Designing a minibinder against an SCP2 sterol-binding domain

On one helix of our target sat a phenylalanine, with several side chains of the starting binder gathered around its ring. That target was an SCP2 sterol-binding domain-containing protein from Diaphorobacter, and the binder was a 74-residue miniprotein. Every structure and outcome you will meet here came from a model's predictions, not from an experiment.

Target sequence: MEQDSLLRIFESIPEHVNRNAHLVHRGRYMNARLKISLADVPYLMEIRDGKIAQLTRTFPLFQTTDLVISAGSDAWAALWEKFPKAGWHDIFALHKRGAMQIEGESQVLFSNLQYLKDVLNTPRLRHGA

Starting binder: GMRFVLNEEDVEAFFRQQFPGLSFRELKRLAERMAAAGVTEEGVREAMEPYRKDFSQEDYDILVNILVYLWEMQ

A model of the two together, with the target as the first chain:
């Protein structure tokens, strides 16, 4: 998958999440800033009360984040396949194989893990129901 | 807050802080048994339902998600 297509797919996440009332409700207690990097392209994602309030490619100077999630283009592309292969299907599986780094506040990650996985997996919806 | 990389040592430290009365070793053994049995992530979450009432909703979610992490890392 080409890099530009990957970035366009990632940038669709706020629309998919914010239109999904069930997902927003499940994440309603999450308020966090995430740095999510697709290869060398970092994004700042701000989650407020389970909605994606901001997704930008620029960071204010000294911006802090609660979580950092980084992976190469191959890992994100594999995660977003309609039927991801075992070992490429989940952020923890990607982390286990060294294809994704996850760091930051443990409480933010573990309090919100299922919601976060669903947010990051919304690009799979482009394949239809 | 302090930055740390996701790894078992940091997860154990967080677990001990959050659940001082529980055994990380026993949780890890449970993860190992479930992984050996071929349990899915949904199966891991379902297996914990009998214990939901013993925790606040936030603590329950944290505990289950740590178990999911340990299970996946098997």
């Amino acid at each position: 998958m080409e890099q530009d297509s990957l970035l366009r797919i990632f940038e669709s996440i706020p629309e998919h999440v914010n239109r999904n009332a069930h997902l927003v409700h499940r994440g309603r207690y999450m308020n966090a800033r995430l740095k999510i990097s697709l290869a060398d392209v970092p994004y700042l994602m701000e989650i407020r009360d389970g909605k994606i309030a901001q997704l930008t490619r620029t960071f204010p100077l000294f911006q802090t984040t609660d979580l950092v999630i980084s992976a190469g283009s191959d890992a994100w592309a594999a995660l977003w396949e309609k039927f991801p292969k075992a070992g490429w299907h989940d952020i923890f599986a990607l982390h286990k194989r060294g294809a994704m780094q996850i760091e930051g506040e443990s409480q933010v990650l573990f309090s919100n893990l299922q919601y976060l996985k669903d947010v990051l997996n919304t690009p799979r919806l482009r394949h239809g129901a | 807050g302090m930055r740390f990389v996701l790894n078992e040592e940091d997860v154990e430290a967080f677990f001990r802080q959050q659940f001082p009365g529980l055994s990380f070793r026993e949780l890890k053994r449970l993860a190992e048994r479930m992984a050996a049995a071929g349990v899915t992530e949904e199966g891991v979450r379902e297996a914990m339902e009998p214990y939901r009432k013993d925790f606040s909703q936030e603590d329950y979610d944290i505990l289950v998600n740590i178990l999911v992490y340990l299970w996946e890392m098997q």

The ring belonged to target Phe110. Around it, the site took in a helical stretch from Ser106 to Lys117, another from Phe92 to Lys96, and a strand carrying Ile102 and Glu103. A script chose the edits, always in the binder, and each mutant was built on and compared with the current lead, at first the starting design.

Mutant 1. We began with tryptophan in place of Arg3, glutamine in place of Leu6 and leucine in place of Val68. Leu6 had nestled among target Phe92, His95, Ile102, Leu109 and Phe110, while the other two only grazed the target. Relative to the current lead, these edits made the predicted interaction weaker. Trp3 found new contacts around target Glu103, but Leu68 made no lasting ones, and Gln6 lost Phe92, Leu109 and Phe110. A polar amide in that greasy pocket was a plausible cause, though it was not tested alone.

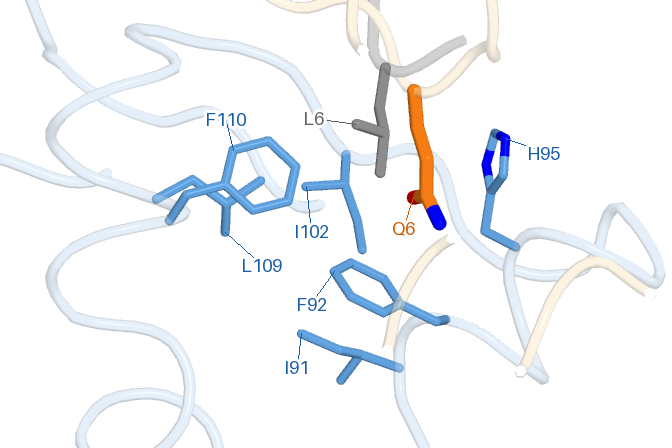
Glutamine in place of Leu6 near target Phe92, His95, Ile102, Leu109 and Phe110, with the old side chain gray, the new one orange and target residues blue. Here and below, any dashes link polar atoms that lie close in one sampled model; the text follows the consensus of the predictions, so the two can differ.

Mutant 2. Next came leucine in place of Phe4, threonine in place of Arg45 and tryptophan in place of Ile66. These had rested, respectively, on target Gly104 to Ser106, on Gln114 and on Phe110. The model suggested that the edits left affinity far lower than before. It could not place the binder with confidence. Tryptophan may have crowded Phe110, but any of the edits could have contributed.

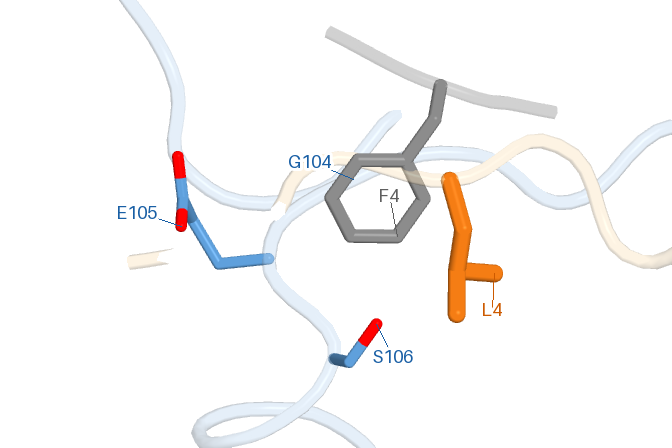
Leucine in place of Phe4, with target Gly104, Glu105 and Ser106.

Mutant 3. This had tyrosine in place of Asn65, whose amide had hydrogen-bonded to the backbone of target Phe110 while lying against that residue and Leu113. Per the model, the edit probably lowered affinity sharply. No reliable complex emerged. I inferred that a small polar side chain fitted this close approach to the target's helix, and a large ring did not.

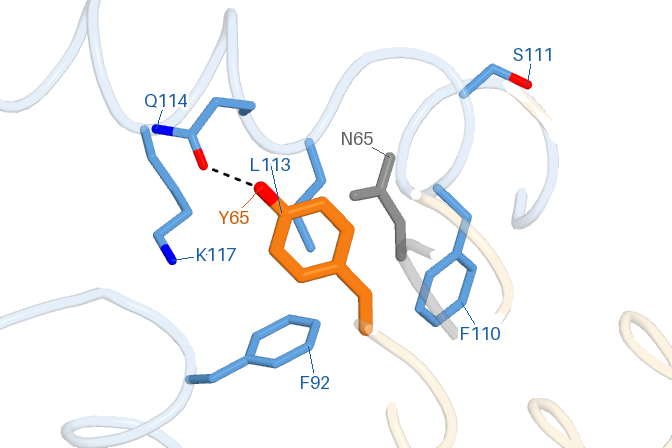
Tyrosine in place of Asn65, with target Phe110, Ser111, Leu113 and Gln114.

Mutant 4. Here we had isoleucine in place of Val5, which had leaned on target Glu103. With that swapped in, the binder was predicted to bind much like the current lead, which stayed. Ile5 touched the same glutamate, so the extra carbon apparently found nothing more to do.

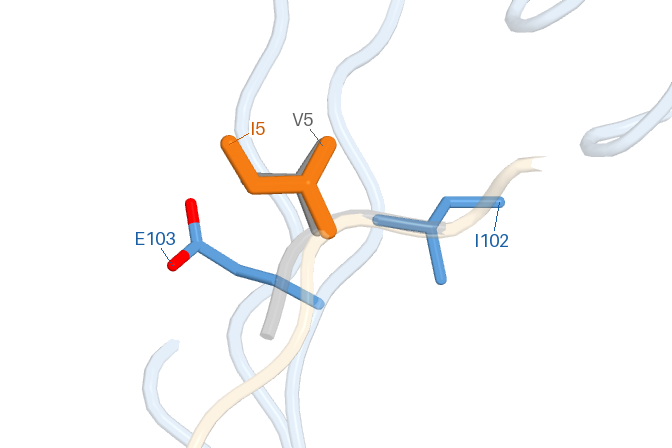
Isoleucine in place of Val5, beside target Ile102 and Glu103.

Mutant 5. This paired tyrosine in place of Phe14 with lysine in place of Asn65. Phe14 had covered target Ser106, Gln107 and Phe110, and Asn65 had made that bond to the Phe110 backbone. Our model estimated that the pair greatly diminished binding. The binder's position became uncertain. As in mutant 3, a longer residue at 65 may have spoiled the fit, although the added hydroxyl at 14 could also have mattered.

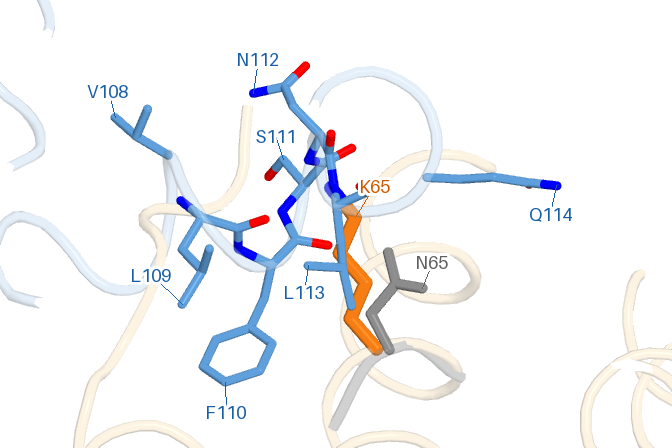
Lysine in place of Asn65, overlaid on the earlier design's pose, with target Phe110, Leu113 and Gln114.

Mutant 6. We then saw glutamine in place of Arg45, which had lain against target Gln114, close to the like charge of Lys117. Relative to the current lead, the predicted interaction was neither stronger nor weaker, and the edit was not kept. Binder Gln45 and Asn65 both gained hydrogen bonds to Gln114. Perhaps those bonds and the relief of repulsion merely offset the lost packing.

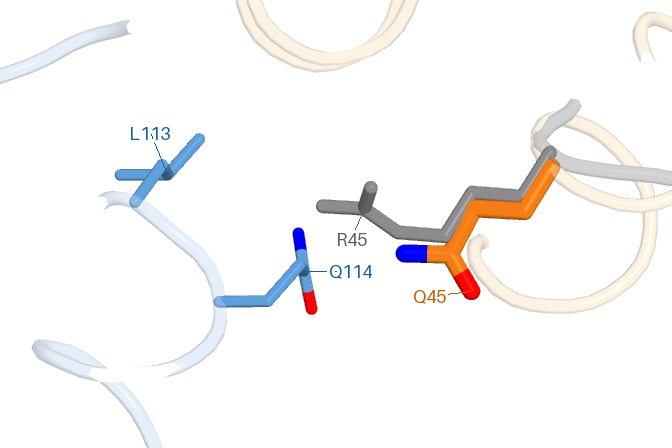
Glutamine in place of Arg45, near target Leu113 and Gln114.

Mutant 7. This carried methionine in place of Ile62, isoleucine in place of Tyr69 and aspartate in place of Glu72. Ile62 had touched target Phe110 and Ser111, Tyr69 had spanned Phe92 and Phe110, and Glu72 had met Phe92, Ala93 and Lys96, near the like charge of Asp90. The model suggested that affinity ended up far lower than before. It offered no dependable arrangement. Losing the ring between the target's phenylalanines was one possible reason among several.

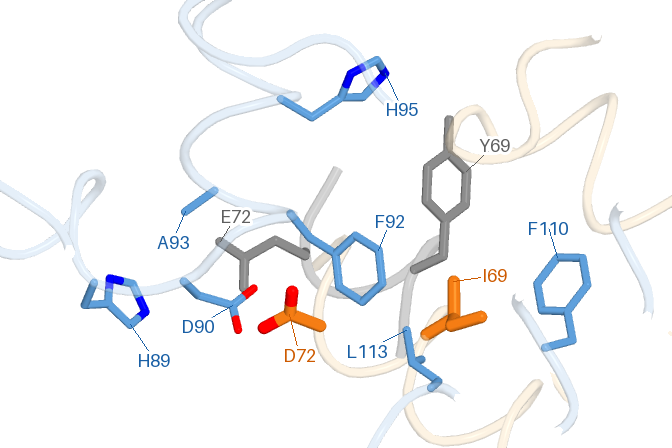
Aspartate in place of Glu72 and isoleucine in place of Tyr69, with target Asp90, Phe92, Ala93 and Phe110.

Mutant 8. Now came histidine in place of Phe14 and aspartate in place of Glu41. The first position had touched target Ser106, Gln107 and Phe110, and the second had formed a salt bridge with Lys117. Per the model, these edits probably lowered affinity. His14 hydrogen-bonded to Ser106 and Gln107 but let go of Phe110, and the shorter Asp41 hardly reached Lys117. The new bonds seemed not to repay the lost ring contact and salt bridge.

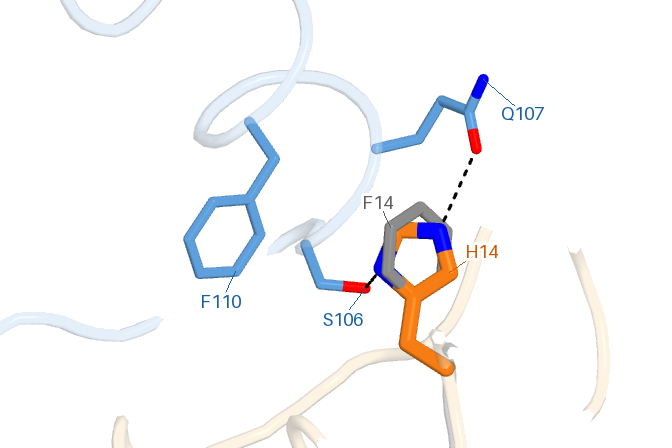
Histidine in place of Phe14, with target Ser106, Gln107 and Phe110.

Mutant 9. This had lysine in place of Val68, which had only brushed target Phe92, Leu113 and Lys117. With lysine swapped in, the design ended up a weaker predicted binder. Lys68 hydrogen-bonded to target Gln114, but binder Arg45 lost its packing there, and binder Glu58 lost its bond to target Ser111. That bond had also vanished in mutant 1, which carried Leu68, so larger residues here may have nudged the helix.

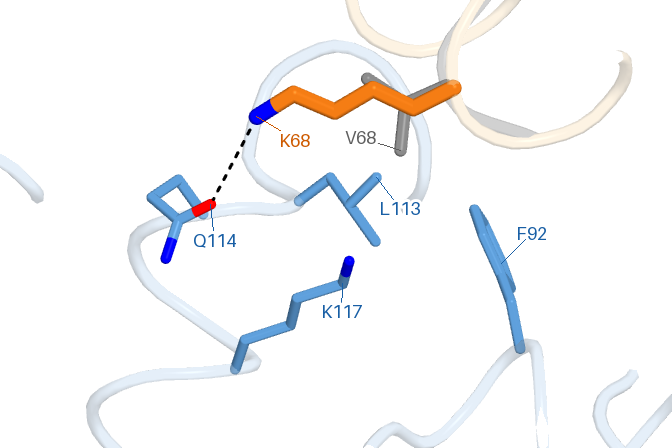
Lysine in place of Val68, with target Phe92, Leu113, Gln114 and Lys117.

Mutant 10. Next was methionine in place of Phe4, which had lain along target Gly104, Glu105 and Ser106, bonded backbone to backbone with Gly104. Our model estimated that this edit boosted binding, and the mutant became the current lead. Met4 kept the backbone bond and reached target Leu109 and Phe110, while binder Met2 gained a hydrogen bond to Ser106. A flexible, unbranched chain probably entered a hydrophobic recess that the rigid ring had missed.

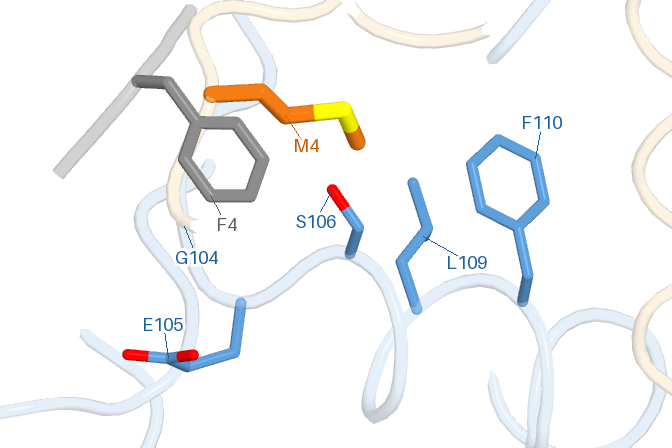
Methionine in place of Phe4, with target Gly104, Ser106, Leu109 and Phe110.

Mutant 11. Here we had arginine in place of Gln17, which had made no lasting contact with the target. Relative to the current lead, the predicted interaction was about as strong, and the edit was set aside. Arg17 also stayed clear of the target, presumably leaving its charge without a partner.

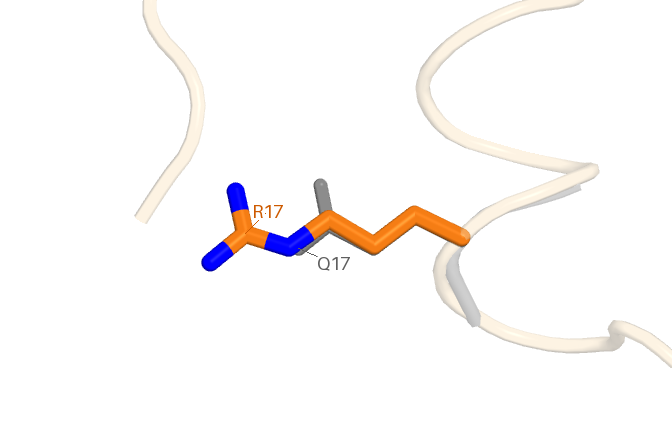
Arginine in place of Gln17, with no target residue near enough to draw.

Mutant 12. This combined asparagine in place of Gly1, phenylalanine in place of Met4 and aspartate in place of Glu72. Gly1 had skimmed target Glu105, Met4 had reached Leu109 and Phe110, and Glu72 had met Phe92, Ala93 and Lys96. The model suggested that these edits left affinity much lower. Asn1 made no stable contact, Phe4 withdrew from the recess, and binder Met2 lost its bonds to target Ser106. Asp72 gave up Ala93 and Lys96 yet remained near Asp90. Undoing mutant 10 likely explained part of the drop.

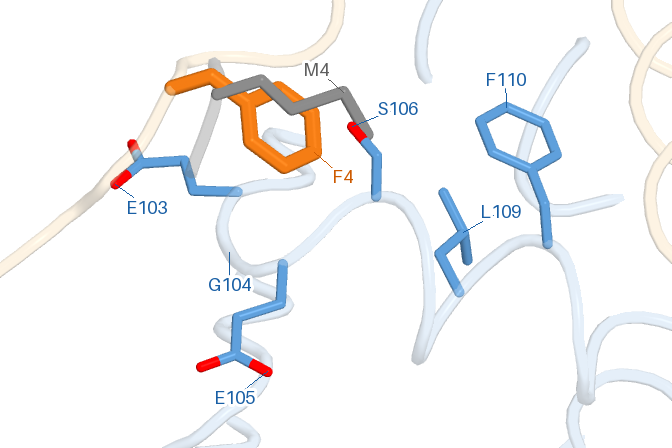
Phenylalanine in place of Met4, with target Glu103 through Ser106, Leu109 and Phe110.

Mutant 13. We moved to asparagine in place of Asp61, lysine in place of Glu72 and leucine in place of Met73. Asp61 had grazed target Phe110 and Ser111, Glu72 had sat on Phe92 and Ala93 near Asp90, and Met73 had rested on His95 and Lys96. Per the model, the edits probably lowered affinity a great deal. Asn61 settled against Ser111, and Lys72 removed the repulsion without forming a salt bridge to Asp90. Leu73 lost His95 and scarcely met Lys96, so its shorter reach was a reasonable suspect.

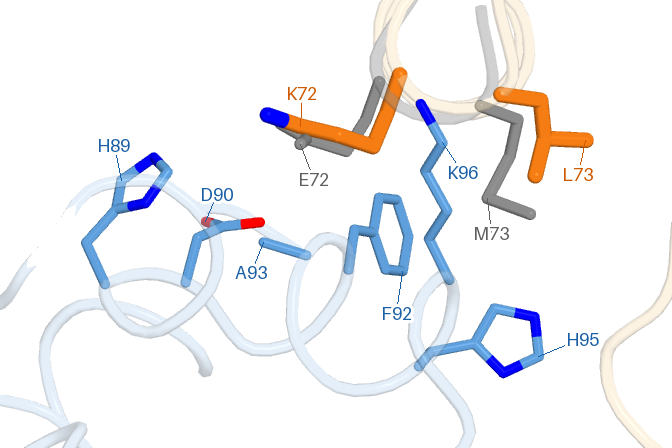
Lysine in place of Glu72 and leucine in place of Met73, with target Asp90, Phe92, His95 and Lys96.

Mutant 14. This brought asparagine in place of Arg16, phenylalanine in place of Val39 and tyrosine in place of Asp54, none of which had steadily touched the target. With these swapped in, the design ended up a stronger predicted binder and became the current lead. The new residues also stayed off the target, and binder Val68 even lost a contact with target Phe92. The contacts did not explain this gain.

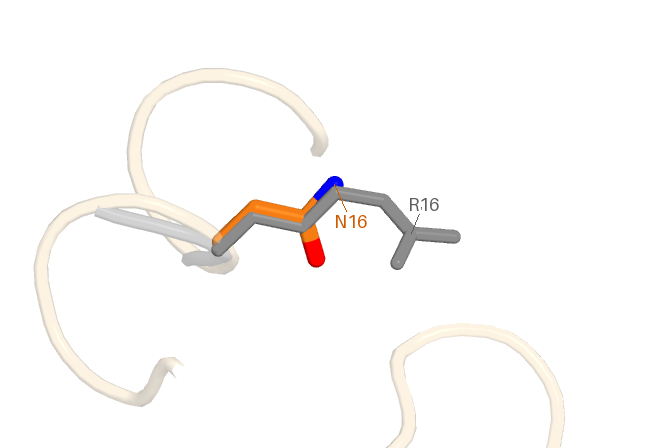
Asparagine in place of Arg16, with no target residue close enough to appear.

Mutant 15. Then came glutamate in place of Val11, isoleucine in place of Glu58 and leucine in place of Met73. Val11 had pressed on target Phe110, Glu58 had hydrogen-bonded to Gln107, and Met73 had lain on His95 and Lys96. Our model estimated that the edits severely diminished binding. It found no convincing placement for the binder. A charge against Phe110, a lost hydrogen bond and a shorter residue at 73 could each have been costly.

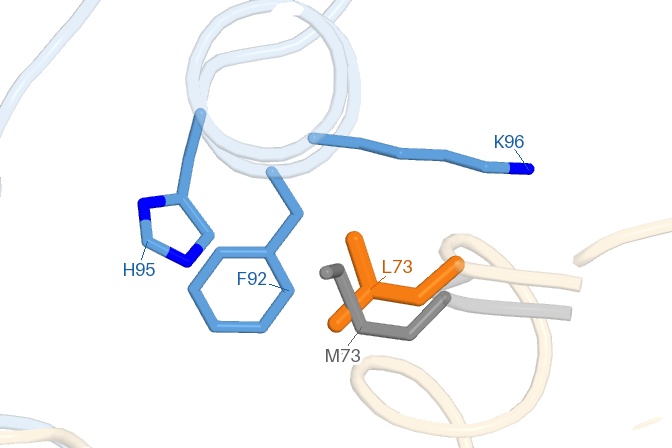
Leucine in place of Met73, overlaid on the earlier design's pose, with target Phe92, His95 and Lys96.

Mutant 16. This had threonine in place of Met2 and leucine in place of Glu72. Met2 had hydrogen-bonded through its backbone to target Ser106, and Glu72 had touched Phe92, Ala93 and Lys96 beside Asp90. Relative to the current lead, the predicted interaction was far weaker. Thr2 retained only part of the bonding to Ser106, and Leu72 pressed against Asp90. Covering a carboxylate with hydrocarbon may have been unfavorable, though the edits could not be separated.

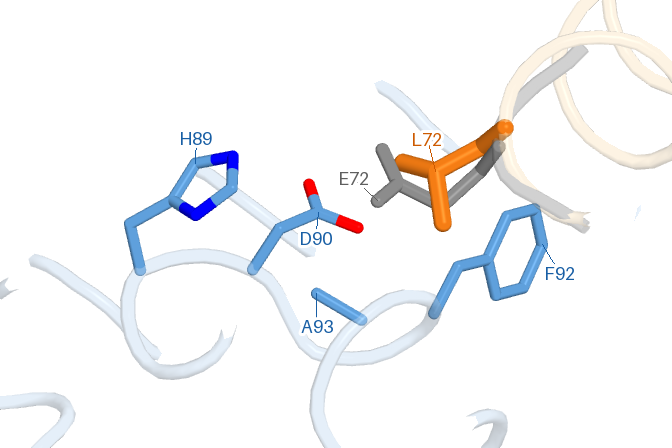
Leucine in place of Glu72, with target His89, Asp90, Phe92 and Ala93.

Mutant 17. Here we had leucine in place of Tyr51, which had no steady target contact, and glutamine in place of Glu72, the neighbor of target Asp90, Phe92, Ala93 and Lys96. The model suggested that these edits left affinity higher than before, and both were kept. Leu51 stayed off the target. Gln72 hydrogen-bonded to Asp90, while binder Arg45 gained a bond to target Gln114 and binder Met73 reached target Phe92. Turning repulsion into a hydrogen bond, which Asp72, Lys72 and Leu72 had not done, was an appealing explanation, but Leu51 may have contributed.

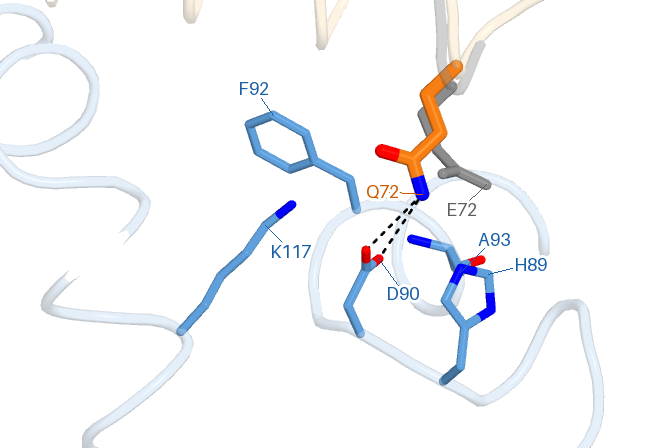
Glutamine in place of Glu72, with target Asp90, Phe92, Ala93 and Lys117.

Mutant 17 was the best design overall, carrying Met4, Asn16, Phe39, Leu51, Tyr54 and Gln72. Its interface was modelled with confidence, and its predicted binding was far better than at the start.

Final binder: GMRMVLNEEDVEAFFNQQFPGLSFRELKRLAERMAAAGFTEEGVREAMEPLRKYFSQEDYDILVNILVYLWQMQ

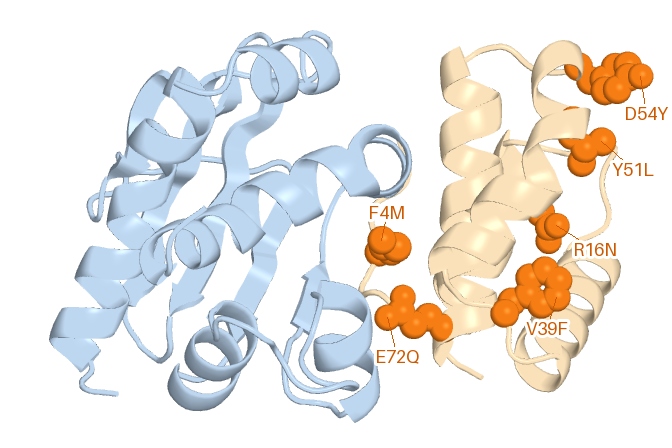
The whole final complex, with the target pale blue, the binder pale orange and the side chains that differ from the start as orange spheres.

So what did this target want? The predictions favored hydrophobic cover for target Phe110 and Phe92, supplied by binder Met4, Leu6, Val11, Phe14, Ile62, Ile66 and Tyr69, with the binder's first residues bonded through their backbone to target Ile102, Gly104 and Ser106. The clearest single-edit lessons were flexible methionine at binder position 4, compact asparagine at 65 against the Phe110 backbone, and valine rather than lysine at 68.

More tentatively, because those edits came in groups, the predictions favored a neutral hydrogen-bond donor at 72 facing target Asp90, methionine at 73 along His95 and Lys96, and glutamates at 41 and 58 reaching Lys117 and Gln107. Binder positions 5, 17 and 45 tolerated the substitutions tried. What the predictions disfavored was extra bulk at 65 or 68, shorter side chains at 41, 72 or 73, and polar or charged groups in the hydrophobic cover, even where they offered a new hydrogen bond.